The target was the flagellar protein FliS from Bacillales: MTTVDIEKAIQIYKEASASTLSMMEYVLLLLGELQKNIQQCNKAIAEGDTAERDRTLKKAQDFLFELMATTDHETEQSGRLMAIYLHMNQSLVQTQMTKTSDLLDHIEEMTVQLITSWQVSKQVTHRRNFTTDRL

The starting design was a 68-residue minibinder: MSERARRGLRLARRAFGSGPPPRSEEEIARIIAERQERLEDPGSLSPEQRRELLEALRELVYAVAEAL

Predicted starting complex, target first:
């Protein structure tokens, strides 16, 4: 996602709602795009496609920066999450230098865990806010 | 104004801005640059340390989400 695309995503989130559920949906959108670009970068490394590797690595960093923008420092937990995002960015920086898959595989696992955990959190929040026979 | 409402207002200001967001891409880049020497070297993590990080990450997200 380009800088313009990121700003459009922020505007869409703002128009939809500033609710807790809308925030979780936005975070999951960003994480999905991050995962997609990590997977594309990993494939590009395996195929020797240096232009695609560099493109997708940069896009992954862009989505990661936007994830950091959704995170405050008000709580100890939020501060720790920011530290995790910084660790992930350092892994992307090292991948840019090494051009190998090891750290990308690590970061993809972290991204999947983030997605899974946020999905559970969204389901819990949805249950609190709405009555439903199924989740 | 309750603390929960005050926190929600701060989050909205950062994301949607009744002023400049507290964390622009430029601000995030500065934070990353200032904190790089405080981060663990990702390449030095053992497989066990990576697994421990993944486990801790789940609990961290639950704690952050609960605070929202």
């Amino acid at each position: 996602m380009t800088t313009v695309d990121i700003e459009k995503a922020i505007q869409i989130y703002k128009e939809a709602s500033a609710s807790t559920l809308s925030m979780m949906e936005y975070v999951l959108l960003l994480l999905g795009e991050l995962q997609k670009n990590i997977q594309q970068c990993n494939k590009a490394i395996a195929e020797g496609d240096t232009a695609e590797r560099d493109r997708t690595l940069k896009k992954a960093q862009d989505f990661l920066f936007e994830l950091m923008a959704t995170t405050d420092h008000e709580t100890e937990q939020s501060g720790r999450l920011m530290a995790i995002y910084l660790h992930m960015n350092q892994s992307l920086v090292q991948t840019q230098m090494t051009k190998t898959s090891d750290l990308l595989d690590h970061i993809e696992e972290m991204t999947v865990q983030l997605i899974t955990s946020w999905q559970v959190s969204k389901q819990v929040t949805h249950r609190r806010n709405f009555t439903t026979d199924r989740l | 104004m309750s603390e929960r409402a005050r926190r929600g207002l701060r989050l909205a200001r950062r994301a949607f801005g009744s002023g400049p967001p507290p964390r622009s891409e430029e601000e995030i880049a500065r934070i990353i640059a200032e904190r790089q020497e405080r981060l663990e070297d990702p390449g030095s993590l053992s497989p066990e340390q990576r697994r421990e990080l993944l486990e801790a990450l789940r609990e961290l997200v639950y704690a952050v989400a609960e605070a929202l």

The binder's third helix lay along a helical face of FliS, setting nonpolar side chains against target Leu81, Ile84, Met110, Leu114 and Trp118. Its second helix and the following loop reached target Leu86, His87, Gln90 and Gln94. All structures and outcomes here came from computational prediction, with nothing measured in a lab. Each variant was compared with the parent sequence, the best design up to that point.

The first variant combined Ile28Leu and Leu53Phe. Ile28, in the second helix, had touched target Phe65 and Met68, and Leu53, in the third, target Ile84, His87 and Met110. The pair ranked worse. No reliable pose emerged, so crowding by the larger ring was only a guess.

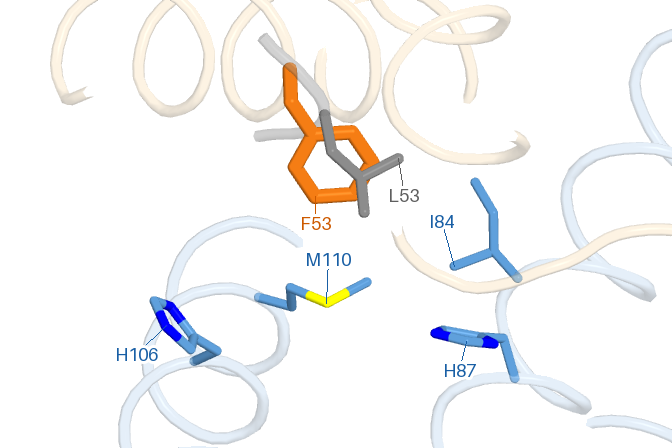
Leu53Phe, with the old side chain gray, the new one orange, and target Ile84, His87, His106 and Met110 blue. The close-ups each come from a single predicted structure, whose polar contacts are dashed; only those that persist from model to model count as bonds in the text.

Leu39Met changed a loop residue resting on target His87, and Ala65Phe a third-helix residue against target Trp118. The modelled interaction got weaker, and the binder's placement became uncertain. A spot that suited alanine may have lacked room for phenylalanine.

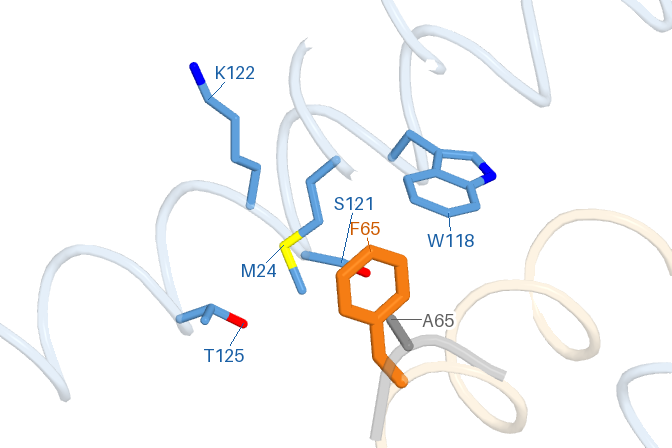
Ala65Phe beside target Met24, Trp118 and Ser121.

Leu60Arg and Val61Ile altered neighbours in the third helix. Leu60 had contacted target Gln77, Arg80 and Leu81, and Val61 target Ser117 and Trp118. This variant ranked far worse and could not be placed reliably. A positive charge near target Arg80 was a plausible cause.

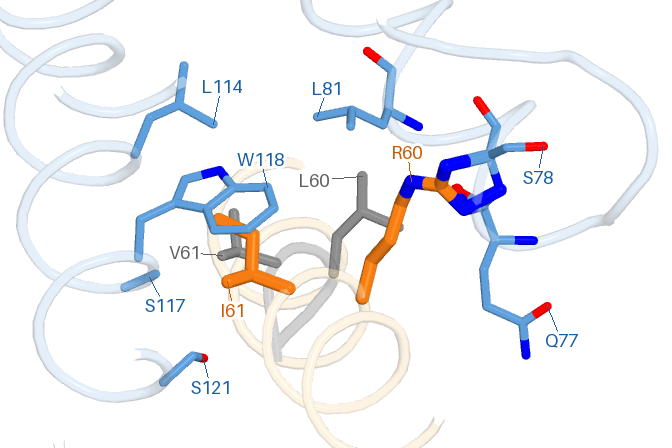
Leu60Arg and Val61Ile with target Gln77, Leu81, Ser117 and Trp118.

Gln36Glu replaced a second-helix amide hydrogen-bonded to target Gln90, while Tyr62Arg replaced a third-helix ring lying on target Ser117 and Val120. Together they were predicted to be deleterious. The geometry was unresolved, but either contact may have tolerated charge poorly.

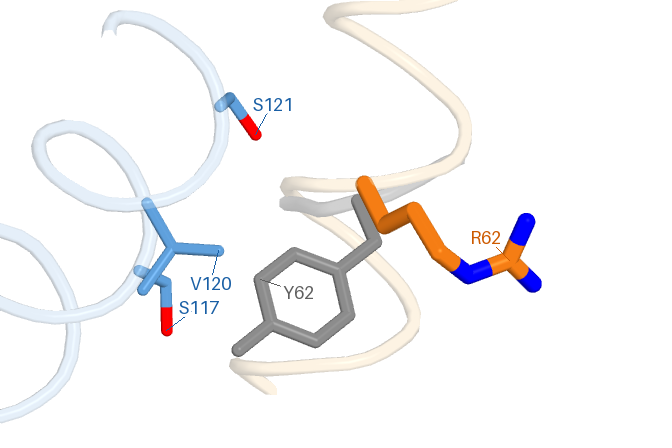
Tyr62Arg near target Ser117, Val120 and Ser121.

Leu39Met, at the contact with target His87, was next paired with Arg58Val, where the third-helix arginine had leaned on target Gln113. The variant underperformed in silico. Without a dependable structure, neither mutation could be singled out.

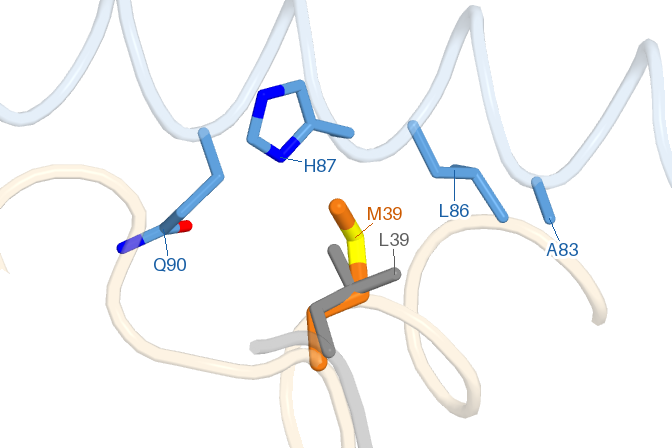
Leu39Met among target Ala83, Leu86, His87 and Gln90.

Ile32Leu came with Leu45Gly. Ile32, in the second helix, had met target Phe65, Met68 and Leu86, while loop residue Leu45 only grazed target His87 and His106. The pair was predicted to diminish binding and gave no clear pose. Altered branching or a floppier loop could have been responsible.

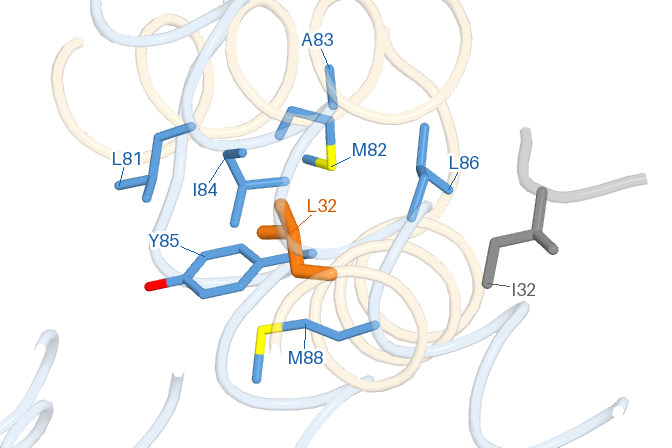
Ile32Leu, overlaid on the parent's pose, near target Ala83, Ile84 and Leu86.

Arg23Asp reversed the charge of a loop residue hydrogen-bonded to target His73, and Ile32Leu again altered the contact with target Phe65, Met68 and Leu86. This ranked worse, with the arrangement uncertain. The recurring Ile32Leu was a suspect, although it was never tested alone.

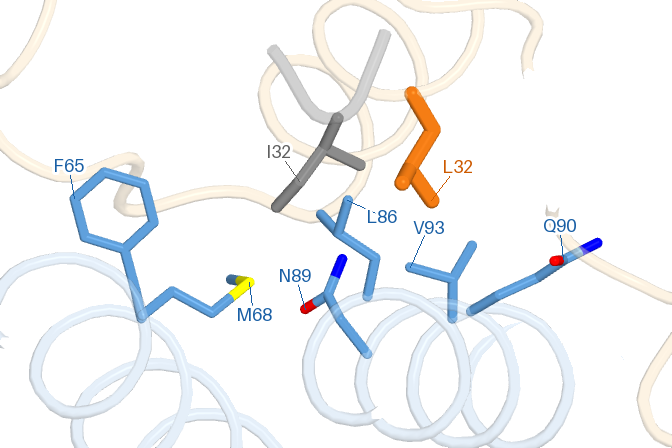
Ile32Leu with target Phe65, Met68 and Leu86.

The same Ile32Leu mutation then accompanied Leu60Glu, at the leucine lying against target Gln77, Arg80 and Leu81. The computed interaction weakened, leaving no trustworthy pose. Glutamate could in principle pair with target Arg80, but that may not have repaid the loss of nonpolar surface.

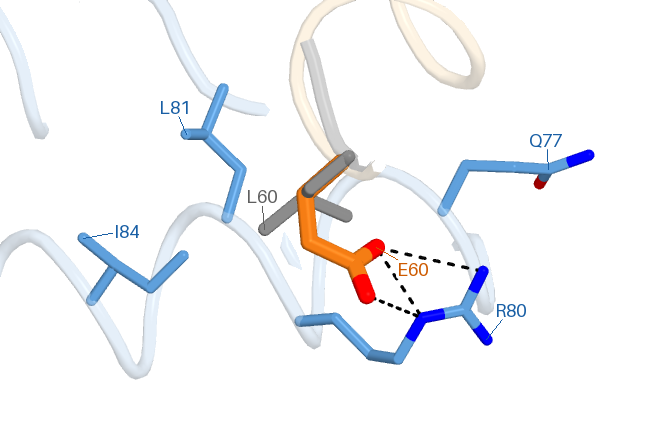
Leu60Glu beside target Gln77, Arg80, Leu81 and Ile84.

Leu54Ile and Leu57Ser both fell in the third helix. Leu54 had touched target Glu109 and Met110, with a backbone hydrogen bond to Gln113, and Leu57 had nestled among target Ile84, Met110, Gln113 and Leu114. The variant ranked worse. Its contacts were unreadable, but a small, polar serine probably filled that greasy patch poorly.

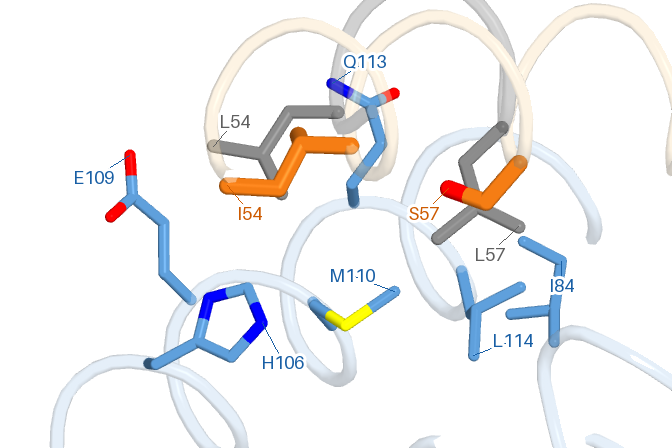
Leu54Ile and Leu57Ser with target Ile84, Met110, Gln113 and Leu114.

Leu60Lys was combined with Tyr62Ile, changing the leucine against target Gln77, Arg80 and Leu81 and the tyrosine over target Ser117 and Val120. Predicted binding fell sharply, and no pose was convincing. Repulsion from target Arg80 and loss of the aromatic ring were both possible reasons.

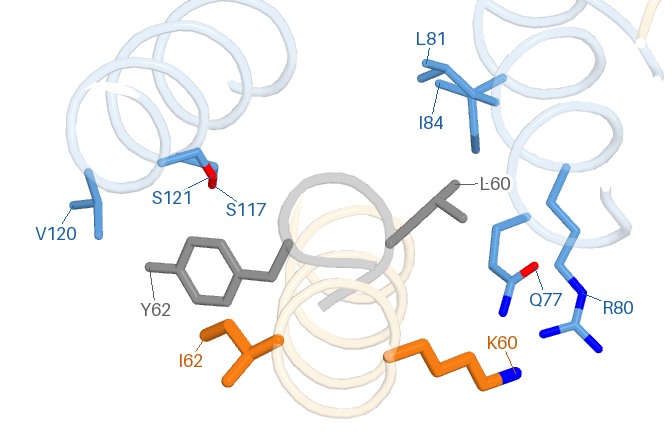
Leu60Lys and Tyr62Ile, overlaid on the parent's pose, with target Arg80, Leu81, Ser117 and Val120.

Leu60Lys was also paired with Glu25Pro, at a second-helix position with no consistent target contact. This too ranked far worse, without a settled pose. Proline may have disturbed the helix, but every variant with a positive charge at binder position 60 had suffered a large drop.

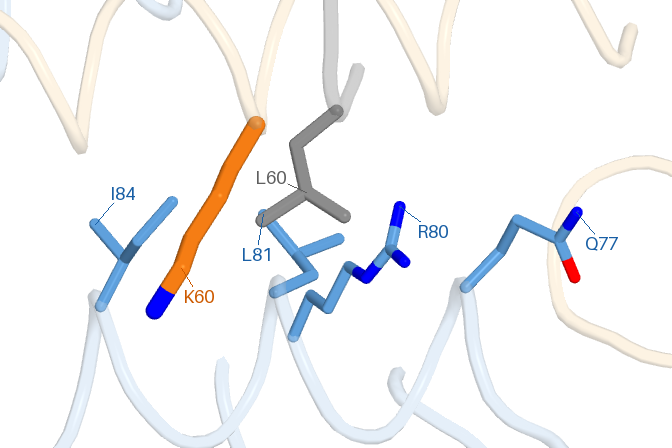
Leu60Lys near target Gln77, Arg80, Leu81 and Ile84.

Arg7Glu changed a first-helix residue with no regular partner on FliS, and Arg58Lys shortened the side chain resting on target Gln113. The combination was predicted to be deleterious. The complex was poorly defined, and the earlier contacts offered no clear explanation.

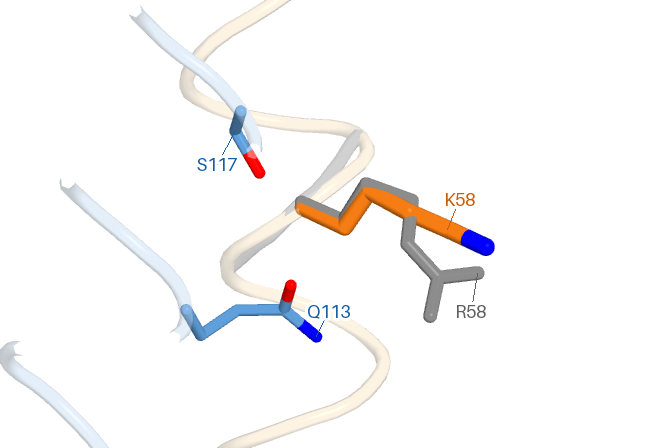
Arg58Lys beside target Gln113 and Ser117.

Arg50Val and Leu53Tyr came together in the third helix. Arg50 had formed a salt bridge with target Asp102 and touched His106, while Leu53 had met target Ile84, His87 and Met110. The variant heavily underperformed in silico and lacked a credible pose. Valine could not keep the salt bridge, and tyrosine may have been too bulky.

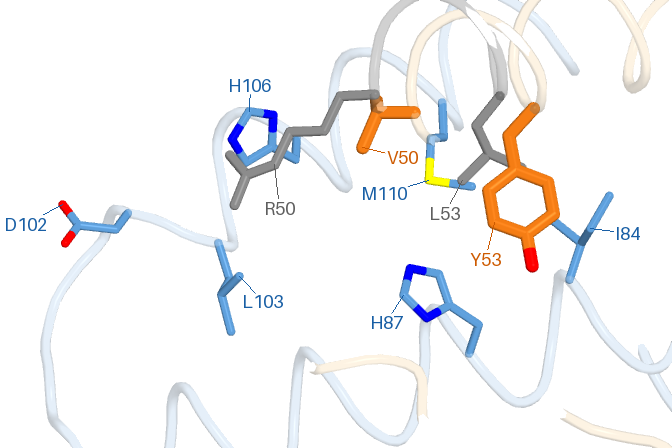
Arg50Val and Leu53Tyr with target His87, Asp102, His106 and Met110.

Glu25Thr, at a position without a stable contact, was joined by Val61Lys, where valine had sat against target Ser117 and Trp118. The modelled interaction got much weaker. Although the placement was unreliable, forcing a long, charged side chain into a compact nonpolar contact seemed the likelier cause.

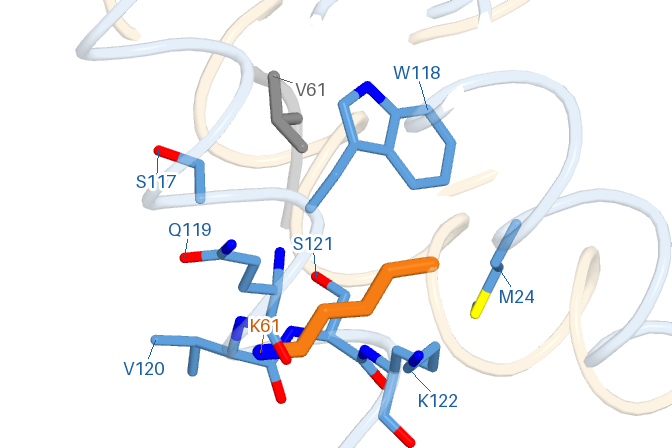
Val61Lys, overlaid on the parent's pose, near target Ser117, Trp118 and Ser121.

Arg13Glu changed a first-helix residue with no lasting target contact, and Leu54Ile revisited the leucine beside target Glu109, Met110 and Gln113. This variant outperformed the parent sequence in silico and replaced it. Glu13 still had no steady partner, while Ile54 kept the old contacts and added packing against target Gln113.

The binder also shifted. Its Ile32 traded target Leu86 for Arg80, its Leu39 gained a backbone hydrogen bond to target His87, and its Arg58 stopped packing against target Gln113. Either isoleucine's shape or the charge reversal could have helped, and the result pointed to serine as the problem in the earlier Leu54Ile and Leu57Ser pair.

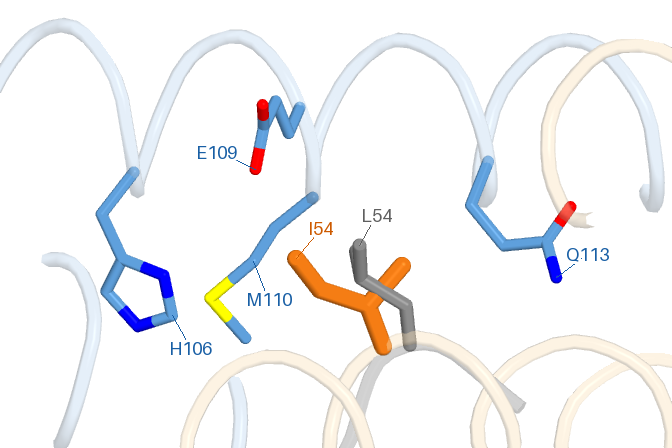
Leu54Ile among target His106, Glu109, Met110 and Gln113.

On this new parent, Leu9Asp altered a first-helix residue lacking a steady contact, and Leu60Ser shrank the side chain against target Gln77, Arg80 and Leu81. The pair ranked worse and was dropped. Ser60 still reached target Arg80 and Leu81 but lost Gln77. As the pose moved, binder Arg23 engaged target Thr71 and His73, while binder Ile32 and Leu39 let go of target Arg80 and His87, respectively. Losing leucine's nonpolar bulk at position 60 again seemed costly.

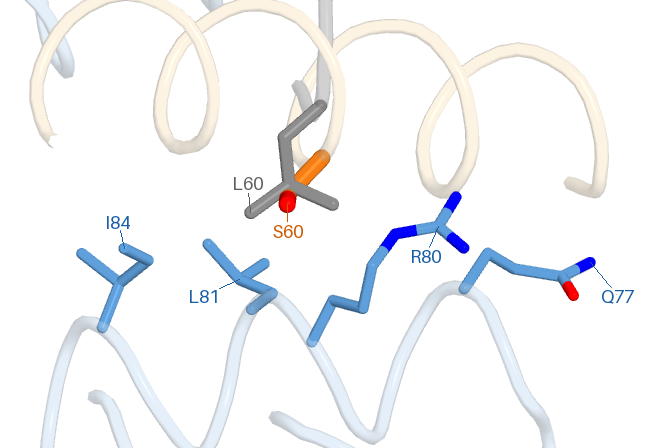
Leu60Ser with target Gln77, Arg80, Leu81 and Ile84.

Leu9Lys was paired with Arg35Val in the second helix. Neither old residue held a steady target contact in the current parent. The mutations were predicted to boost binding greatly, and both were carried forward. Lys9 found no regular partner, but Val35 settled against target His87.

Binder Ile32, Gln36 and Leu39 gained contacts with target Ile84, Ala83 and Leu86, respectively. Meanwhile Leu39 lost its backbone hydrogen bond, and binder Pro42 left target His87 and Leu103. A compact valine may have let the second helix sit closer than a long, charged arginine did, though a contribution from Lys9 could not be excluded.

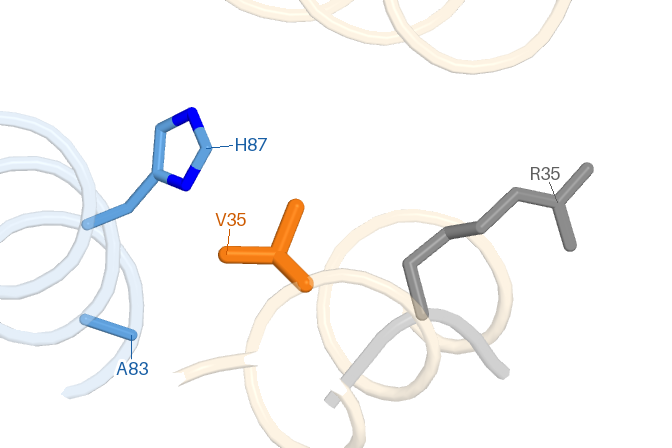
Arg35Val beside target Ala83 and His87.

Ala29Gln changed a second-helix residue that just brushed target Arg80, and Arg58Thr one that only skimmed target Gln113 and Ser117. The pair was predicted to be neutral, so the parent sequence stayed. Gln29 hydrogen-bonded to target Arg80 and Thr58 to target Gln113 and Ser117, while binder Ile54 lost its backbone bond to Gln113. The new bonds perhaps did little more than replace that one and others made to water.

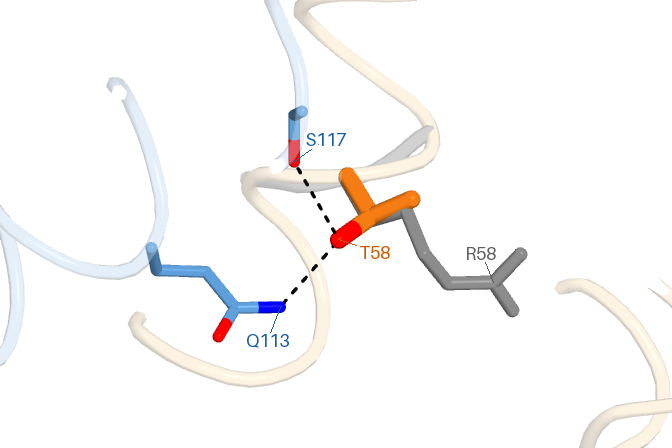
Arg58Thr near target Gln113 and Ser117.

The best design overall carried Leu9Lys, Arg13Glu, Arg35Val and Leu54Ile, had a confidently predicted interface, and ranked far better than the start: MSERARRGKRLAERAFGSGPPPRSEEEIARIIAEVQERLEDPGSLSPEQRRELIEALRELVYAVAEAL

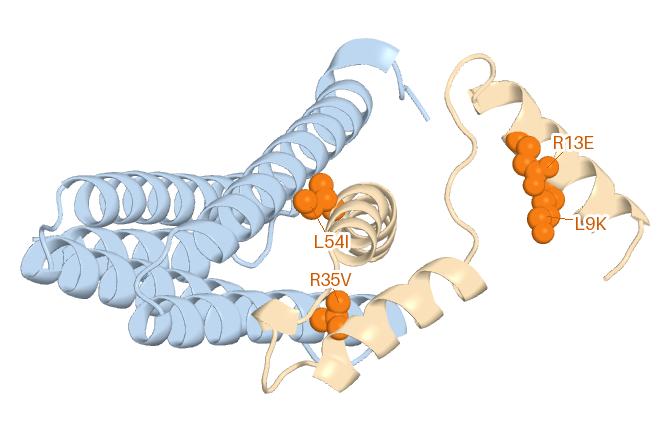
The whole final complex, with the target pale blue, the binder pale orange and side chains that differ from the start as orange spheres.

The predictions favored a binder whose third helix presented aliphatic side chains to FliS. Binder Leu53, Ile54 and Leu57 gathered around target Met110, and binder Leu60 lay against target Gln77, Arg80 and Leu81. Further along, binder Val61, Val64, Ala65 and Leu68 covered target Trp118, with binder Tyr62 over target Ser117 and Val120. A second nonpolar strip, binder Ile32, Val35 and Leu39, met target Ile84, His87 and Leu86. Polar links completed the interface, from binder Arg50 to target Asp102, binder Glu25 to target Arg80, and binder Asp41 to target Gln94.

Because mutations came in pairs, the lessons for single positions remained inferences. The predictions most consistently disfavored charged or polar residues at binder position 60, especially positive ones. They also argued against serine at 57, lysine at 61 and aromatic rings at 53 or 65. Gains accompanied added packing by compact, branched side chains at 35 and 54, whereas extra hydrogen bonds from 29 and 58 brought no predicted advantage.